The starting design is an antibody Fv directed at diphthamide biosynthesis protein 3 from Dikarya, with its heavy chain (HC) and light chain (LC) loops arranged around a cysteine-bearing stretch of the target. All structures and binding effects described here are computed, and none is measured.

Target: MPVSYYDEIELEDMSYDEEKDLFHYPCPCGDRFEITRSQLKDAEDVARCPSCSLIIRVVFDPIDFEDDDEPPRNTVDTSSNSVVAAAA

Starting design: VH: QVHLVQSGAEVKKPGASVKVSCKASGYTFKLSLMHWVRQAPGQRLEWMGWISTYFDEPRYSQKFQDRVTITRDTSASTAYMELSSLRSEDTAVYYCALRYVTETGRLETIWGQGTMVTVSS VL: DIVMTQSPDSLAVSLGERATINCKSSQNLILNSDGKNSLAWYQQKPGQPPKLLFYWASTRASGVPDRFSGSGSGTDFTLTISSLQAEDVAVYYCHQTRNGLSTFGGGTKVEIK

Predicted starting complex, target first:
Amino acid sequence: MPVSYYDEIELEDMSYDEEKDLFHYPCPCGDRFEITRSQLKDAEDVARCPSCSLIIRVVFDPIDFEDDDEPPRNTVDTSSNSVVAAAA
Amino acid sequence: QVHLVQSGAEVKKPGASVKVSCKASGYTFKLSLMHWVRQAPGQRLEWMGWISTYFDEPRYSQKFQDRVTITRDTSASTAYMELSSLRSEDTAVYYCALRYVTETGRLETIWGQGTMVTVSS
Amino acid sequence: DIVMTQSPDSLAVSLGERATINCKSSQNLILNSDGKNSLAWYQQKPGQPPKLLFYWASTRASGVPDRFSGSGSGTDFTLTISSLQAEDVAVYYCHQTRNGLSTFGGGTKVEIK
Repeated sequence: MPVSYYDEIELEDMSYDEEKDLFHYPCPCGDRFEITRSQLKDAEDVARCPSCSLIIRVVFDPIDFEDDDEPPRNTVDTSSNSVVAAAA
Repeated sequence: QVHLVQSGAEVKKPGASVKVSCKASGYTFKLSLMHWVRQAPGQRLEWMGWISTYFDEPRYSQKFQDRVTITRDTSASTAYMELSSLRSEDTAVYYCALRYVTETGRLETIWGQGTMVTVSS
Repeated sequence: DIVMTQSPDSLAVSLGERATINCKSSQNLILNSDGKNSLAWYQQKPGQPPKLLFYWASTRASGVPDRFSGSGSGTDFTLTISSLQAEDVAVYYCHQTRNGLSTFGGGTKVEIK
């Protein structure tokens, strides 16, 4: 379904799973939208729910995923952009 | 505040069809699913299917898939459930339920008031 | 389809005492992404539509009193009312949404003894 996505979610509002190295966000079906760090580094911006196949667009600053020589012991501050749900 | 208003009670004969509407009013969230659930008198809740506000591809319980059609009219903020080939066993209250993700990432579920459908000869 | 089995079917509890409702699923409900479970609990009072109590097995929905708690993981889940109040007389349902489909348990009717 490449035509359009369900909603836009800021990466900073997603949760990170260290073991699976992925970001996730609640899906109304009761599962999660998922996107991996590898996908973000490849400039993919679509998170997909594995249970219901809904999709969201992930809004993120590509600078956060540029080549970074330091280990991730430094806190990466996400952009100051706030997440706003679209009005109906 | 989001709330759901369903169409009024219906009395049908066996073999007919019924179409129940569910209008969402107030604020409509993008990340949402509309479920249809029925409950025969004195019986348990029974899931029939859902439709998203995003994809026009409903999903159905295997029990109902041959007789139920779930649709939506996004411009009217309304979902519909149509059940065909009615039998007396289909006498039940039919609920719509909107499950959505809030701005803070929490799940909420809002239920309609229910629509009584009575099937009798 | 995932089968959800609740026990007991009916439960009579004195006011102020603990009520415990069990729910078992025929399949593992653990979500791939974060280890939470695709399991919700609903309360249905007589003559009313259901009300959400918990999602992800143990996450409290808005407005749910502290005496309610949800627990469990995988295939075994529990809803507990630590001190039953008169307004808690209802039928309680567990609900799963794994794999884009949904199933309710058969319900547990809670009454005052």

Numbering is sequential along each chain. Binder residues carry HC or LC, and all others are the target's.

HC Leu31, HC Leu33, HC Arg99 and HC Val101 surround Pro28, while HC Trp50 and HC Phe55 cover Cys52, Leu54 and Ile55. HC Tyr54 lies along the target's N-terminal segment. Salt bridges join HC Lys30 to Asp7 and LC Asp34 to Arg32. Each variant is built on the best design so far, the incumbent, and compared with it.

Predicted affinity after HC Arg59 to Lys and HC Arg99 to Tyr stands far below the incumbent's. The original arginines hydrogen-bond to the Cys52 backbone and rest against Pro28, respectively. Lysine has less reach and tyrosine is more rigid, but the variant cannot be placed reliably, so neither explanation is confirmed.

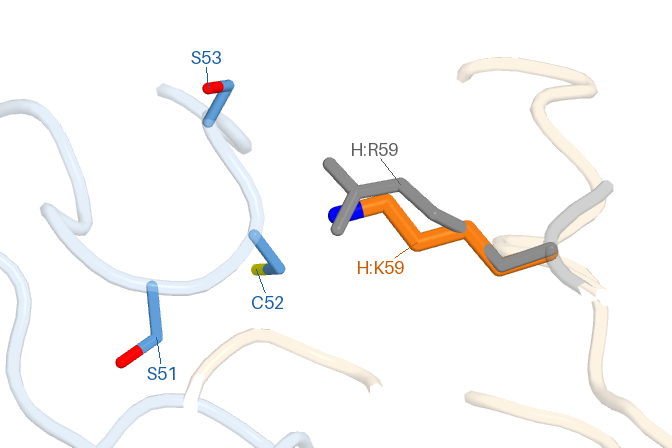
HC Arg59 to Lys, overlaid on the earlier pose near Ser51, Cys52 and Ser53, with the old side chain gray, the new one orange and target residues blue. Dashes in these pictures mark polar contacts in a single prediction; the text counts only contacts that most of the models share.

The computed affinity conferred by HC Leu31 to Trp and HC Tyr54 to Met trails the incumbent's. Tryptophan keeps leucine's contacts with Asp7, Tyr25, Pro28 and Phe33 and adds Ile9 and Ile56. Methionine still lies along Ser4 to Tyr6 but loses the hydrogen bonds to Ser4 and the Tyr5 backbone. That loss may outweigh the added packing, or the indole may fit poorly.

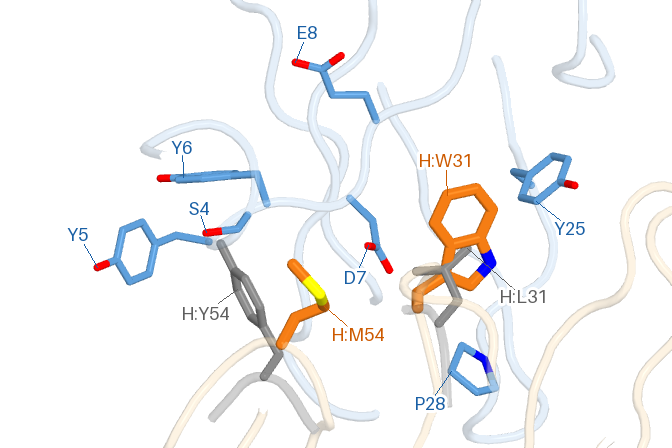
HC Leu31 to Trp and HC Tyr54 to Met, with Ser4 through Glu8, Tyr25 and Pro28.

When introduced together, HC Leu31 to Tyr and LC Ser38 to His severely impair predicted binding. Rings replace both the leucine in the hydrophobic patch and a serine that only brushes Cys29 and Gly30. Crowding is plausible at either site, although the resulting pose is uncertain.

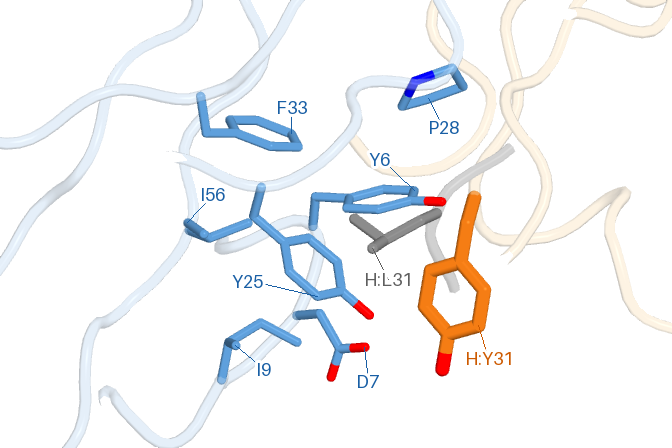
HC Leu31 to Tyr, with Asp7, Tyr25, Pro28, Phe33 and Ile56.

After HC Tyr27 to Gln and HC Ser32 to Lys, modelled affinity falls far below the incumbent's. The tyrosine has no consistent target contact but may support its loop. The serine just reaches Pro28, where a long charged side chain may lack room. No dependable pose emerges.

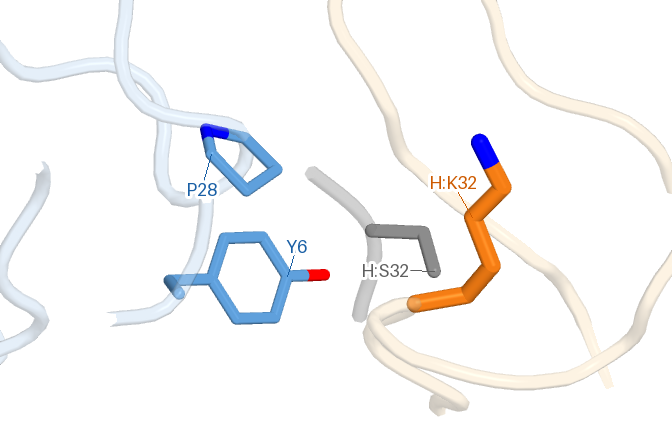
HC Ser32 to Lys, overlaid on the earlier pose near Tyr6 and Pro28.

HC Tyr100 to Phe with LC Asp34 to Lys confers a predicted affinity well short of the incumbent's, by a large margin. The first removes a hydroxyl from a residue grazing Pro28. The second turns the salt-bridge partner of Arg32 positive, with LC Lys36 already nearby. Repulsion is a reasonable inference, though the new contacts are unresolved.

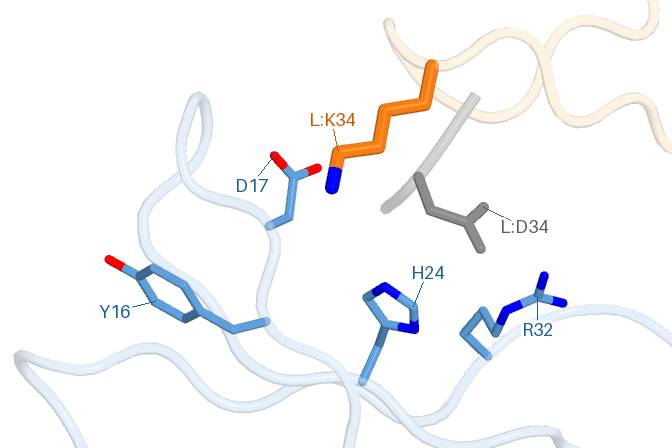
LC Asp34 to Lys, overlaid on the earlier pose near Asp17, His24 and Arg32.

Introducing HC Thr28 to Arg and HC Arg99 to Leu weakens computed binding. The threonine has no stable contact to lose, whereas the arginine lies against Pro28. Leucine could suit a proline ring but lacks arginine's length and polar tip. Its actual placement is unclear.

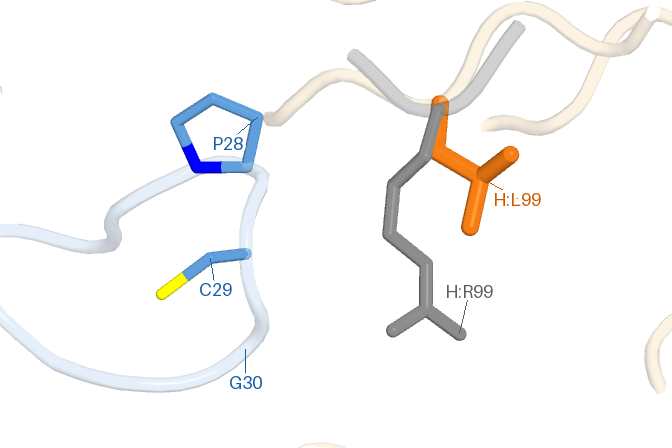
HC Arg99 to Leu, overlaid on the earlier pose near Pro28, Cys29 and Gly30.

Expected affinity after HC Leu33 to Tyr and HC Thr102 to Asn stands below the incumbent's. The leucine fits among Pro28, Cys29 and Leu54, while the threonine only skims Tyr25. A larger, more polar residue may disturb the leucine's niche, but the model is too uncertain to show this.

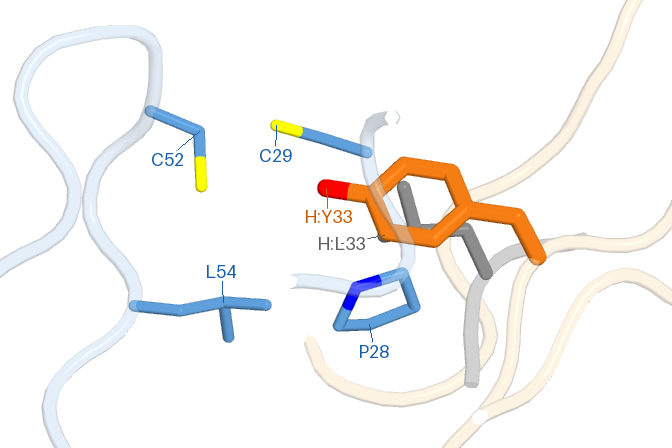
HC Leu33 to Tyr, with Pro28, Cys29, Cys52 and Leu54.

The predicted affinity conferred by HC Ser32 to Arg and LC Leu31 to Arg trails the incumbent's badly. The leucine contacts Asp31, which an arginine could in principle pair with, though Arg32 is adjacent. The serine's place beside Pro28 again receives a long cation. No reliable pose supports a new salt bridge.

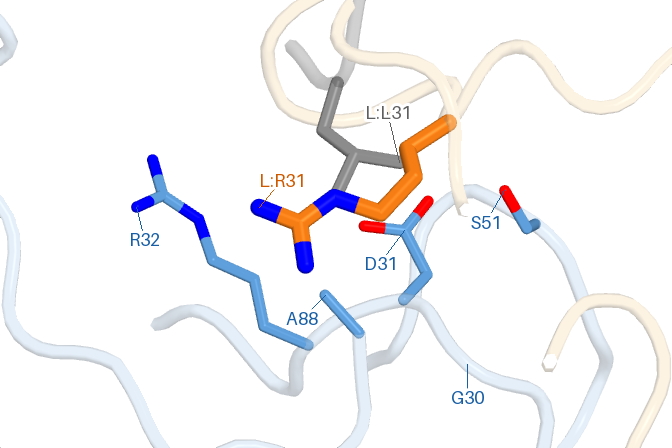
LC Leu31 to Arg, with Gly30, Asp31, Arg32 and Ser51.

Together, HC Lys30 to Arg and HC Ser32 to Ile sharply impair modelled binding and leave the pose undetermined. Arginine retains the charge that pairs with Asp7, while isoleucine adds uncharged bulk beside Pro28. Charged and nonpolar replacements for HC Ser32 thus fare similarly, suggesting a size limit, although each comes with another mutation.

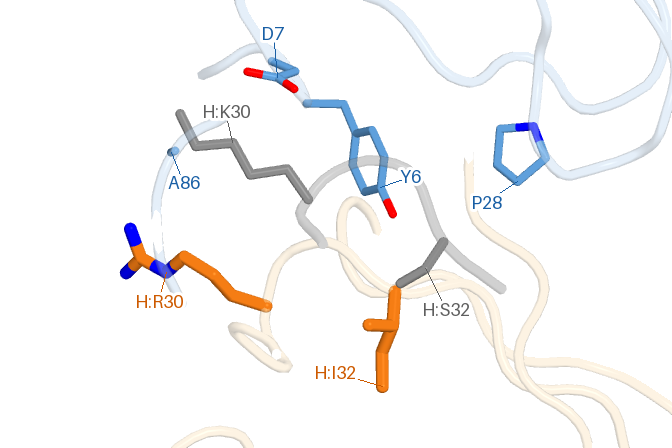
HC Lys30 to Arg and HC Ser32 to Ile, overlaid on the earlier pose near Tyr6, Asp7 and Pro28.

With HC Leu31 to Arg and HC Tyr100 to Met, predicted affinity sits below the incumbent's. Arginine might reach Asp7, but it brings charge to the patch formed by Tyr25, Pro28 and Phe33. Methionine removes a ring at the edge of Pro28. Neither new side chain can be located with confidence.

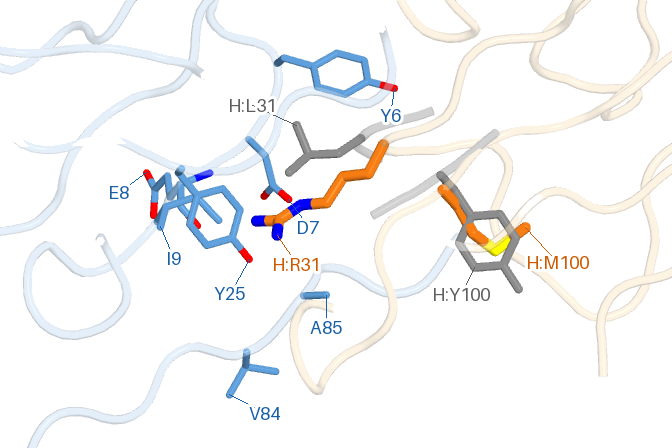
HC Leu31 to Arg and HC Tyr100 to Met, overlaid on the earlier pose near Tyr6 through Ile9 and Tyr25.

HC Gly105 to Val and LC Asp34 to Gln confer far lower computed affinity than the incumbent has. Valine adds branching next to the backbone where glycine lightly meets Tyr25 and Pro26. Glutamine removes the charge facing Arg32, so lost attraction could account for both LC Asp34 variants. The pose is too doubtful to decide.

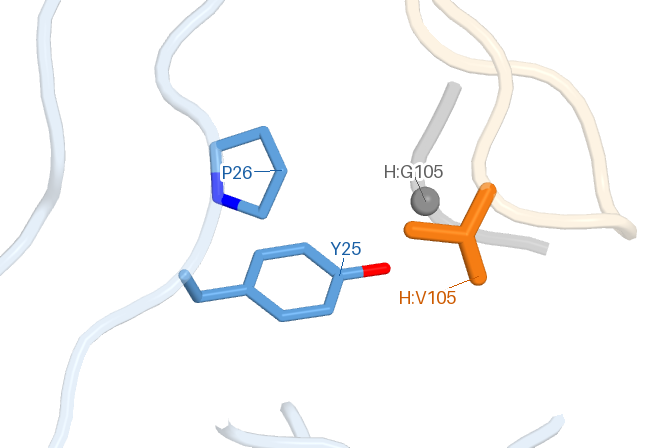
HC Gly105 to Val, overlaid on the earlier pose near Tyr25 and Pro26.

When introduced, HC Leu33 to Arg and HC Tyr54 to Phe greatly impair predicted binding. Arginine puts charge at a nonpolar site between Pro28 and Leu54, and phenylalanine lacks the hydroxyl available for hydrogen bonding near Ser4. Either could be costly, and no trustworthy pose separates them.

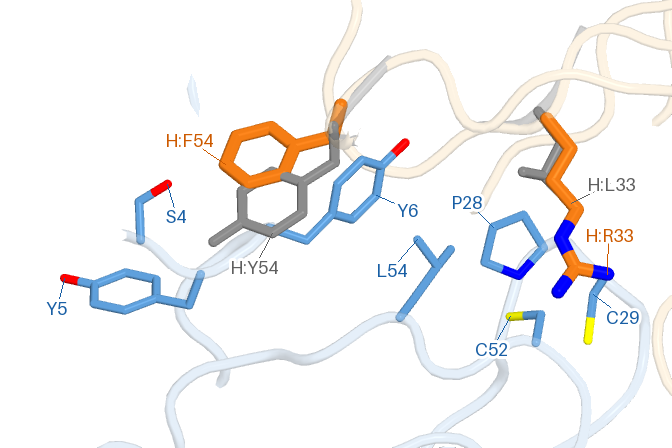
HC Tyr54 to Phe and HC Leu33 to Arg, overlaid on the earlier pose near Ser4 through Tyr6, Pro28, Cys29 and Leu54.

Modelled affinity after HC Tyr54 to Ile and HC Val101 to Thr stands below the incumbent's. Isoleucine gives up both the ring and the hydroxyl that face the N-terminal segment. Threonine keeps valine's shape but brings polarity to its seat on Tyr25 through Pro28. Both may fit less well, though the new arrangement is uncertain.

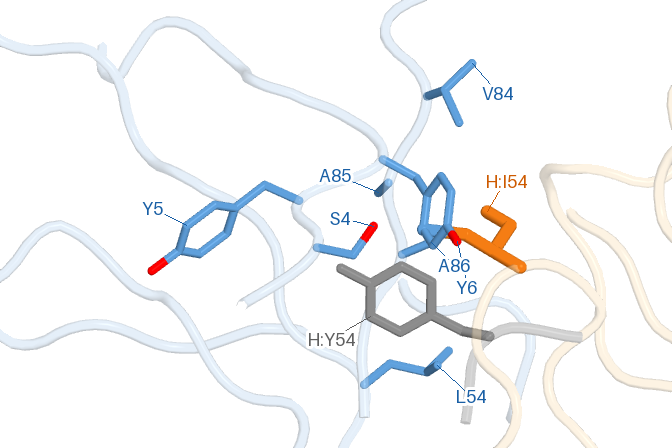
HC Tyr54 to Ile, with Ser4, Tyr5, Tyr6 and Leu54.

The expected affinity conferred by HC Val101 to Pro and LC Lys36 to Thr trails the incumbent's. Threonine removes a positive charge near Arg32, which might help. Proline, however, constrains the backbone and may spoil the fit against Tyr25 through Pro28. The model does not settle where the loops lie.

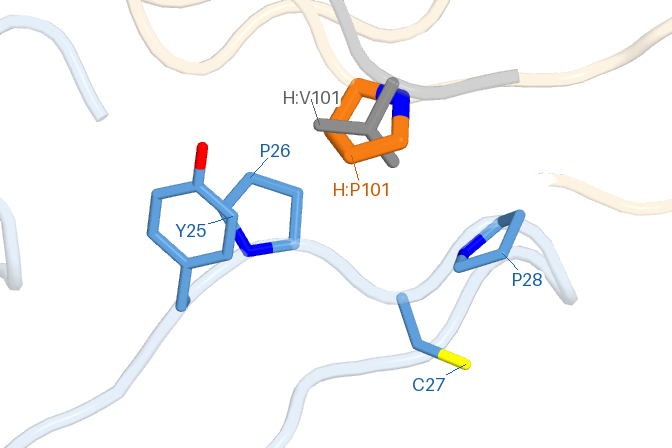
HC Val101 to Pro, with Tyr25, Pro26, Cys27 and Pro28.

Introducing HC Glu57 to Tyr and HC Gly105 to Glu improves predicted binding, and this variant becomes the incumbent. The new glutamate lies against Tyr25 and Pro26, which glycine hardly reached, perhaps because its unbranched stem fits where valine might not. Neither residue at HC 57 contacts the target consistently. Elsewhere, LC Asn32 meets Glu34 and LC Asp34 gains a backbone hydrogen bond with Asp17. The gain cannot be assigned to either mutation alone.

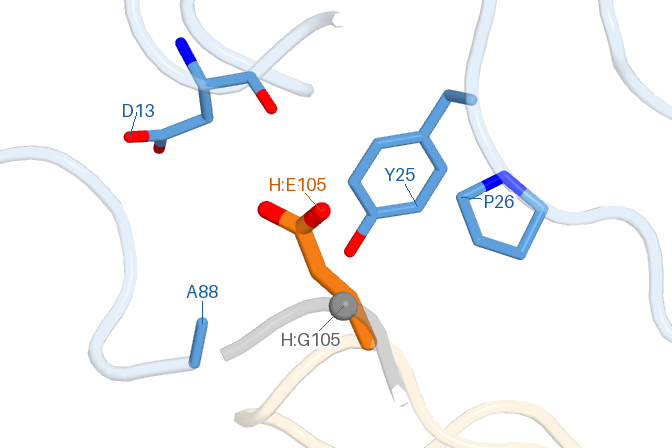
HC Gly105 to Glu, with Asp13, Tyr25 and Pro26.

After HC Tyr54 to Asn and HC Arg99 to Ser, computed affinity stands below that of the new incumbent. Asparagine trades contact with Tyr5 and Tyr6 for a hydrogen bond to the Ile55 backbone, and serine scarcely reaches Pro28. The pose shifts, with LC Ser33 gaining hydrogen bonds to Lys20 and Asp31 as LC Asn32 leaves Glu34. The new bonds apparently do not repay the lost packing.

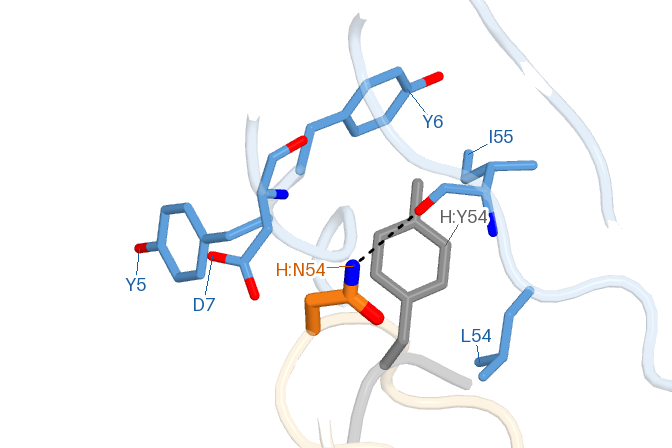
HC Tyr54 to Asn, with Tyr5, Tyr6, Asp7, Leu54 and Ile55.

The predicted affinity conferred by HC Lys30 to His and HC Thr104 to Ile falls far short of the incumbent's. Histidine, shorter and mostly neutral, loses the salt bridge and packing with Asp7, a likely contributor. HC 104 stays clear of the target either way, and the bond between LC Asp34 and Asp17 disappears.

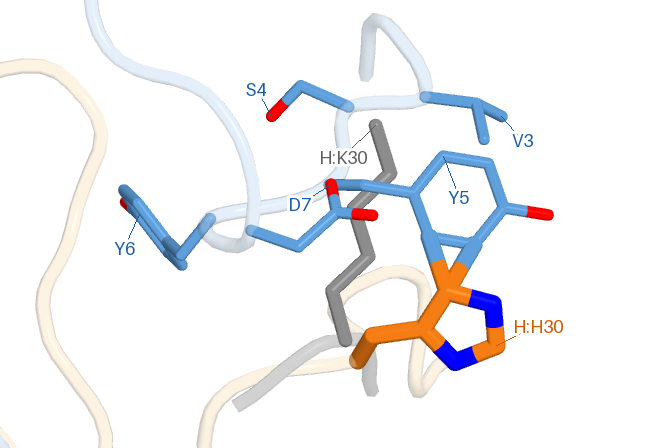
HC Lys30 to His, with Val3 through Asp7.

When introduced, HC Leu31 to Ile and HC Phe55 to Leu improve modelled binding, making this variant the incumbent. In the preceding incumbent, HC Leu31 contacts Pro28 and Phe33. Isoleucine also reaches Asp7, Tyr25 and Ile56, with a backbone hydrogen bond to Asp7. HC Leu55 settles against Leu54 and Ile55, where phenylalanine only grazed Tyr5 and Leu54. Compact aliphatic groups may seat better here, though their shares are unknown.

The pose also shifts. HC Tyr54 and HC Arg99 hydrogen-bond to the backbones of Ile55 and Pro28, respectively, and LC Ser33 gains a backbone bond with Lys20. HC Val101 loses Cys27, and LC Asn32 loses Glu34.

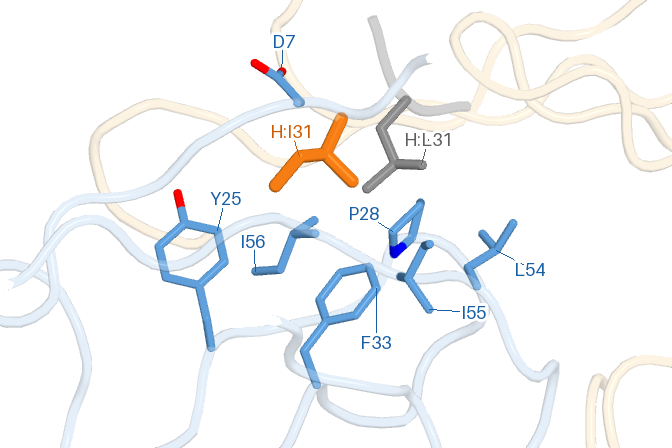
HC Leu31 to Ile, with Asp7, Tyr25, Pro28, Phe33 and Ile56.

The best design overall carries HC Leu31 to Ile, HC Phe55 to Leu, HC Glu57 to Tyr and HC Gly105 to Glu. Its predicted binding is far better than the start's, with moderate confidence in the interface.

Final design: VH: QVHLVQSGAEVKKPGASVKVSCKASGYTFKISLMHWVRQAPGQRLEWMGWISTYLDYPRYSQKFQDRVTITRDTSASTAYMELSSLRSEDTAVYYCALRYVTETERLETIWGQGTMVTVSS VL: DIVMTQSPDSLAVSLGERATINCKSSQNLILNSDGKNSLAWYQQKPGQPPKLLFYWASTRASGVPDRFSGSGSGTDFTLTISSLQAEDVAVYYCHQTRNGLSTFGGGTKVEIK

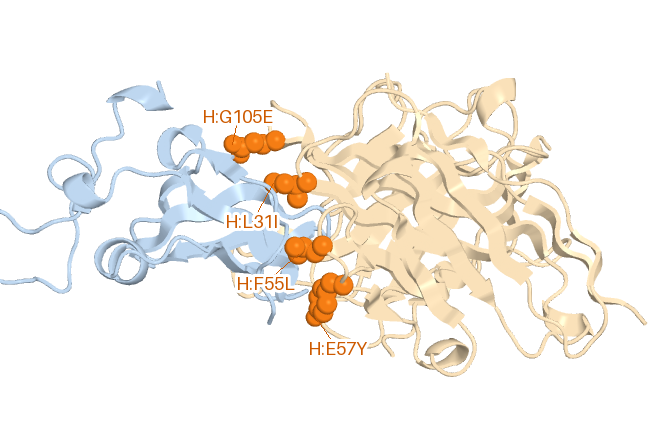
The final complex, with the target pale blue, the binder pale orange and side chains that differ from the start as orange spheres.

The predictions favor compact hydrophobic side chains around Pro28 and the nearby strands: HC Ile31, HC Leu33, HC Leu55 and HC Val101. Around this core they favor HC Glu105 against Tyr25 and Pro26, HC Tyr57 now touching Ser53 and Leu54, and HC Tyr54 and HC Arg99, which combine packing with hydrogen bonds to the target backbone. HC Lys30 by Asp7 and LC Asp34 by Arg32 also appear worth keeping, although neither salt bridge persists in the final pose and LC Asp34 approaches the like-charged Asp31.

The predictions disfavor enlarging HC Ser32, placing aromatic or positive residues at HC 31 or HC 33, and replacing HC Val101 with threonine or proline. Because every mutation is tested in a pair, these preferences remain inferences about individual positions.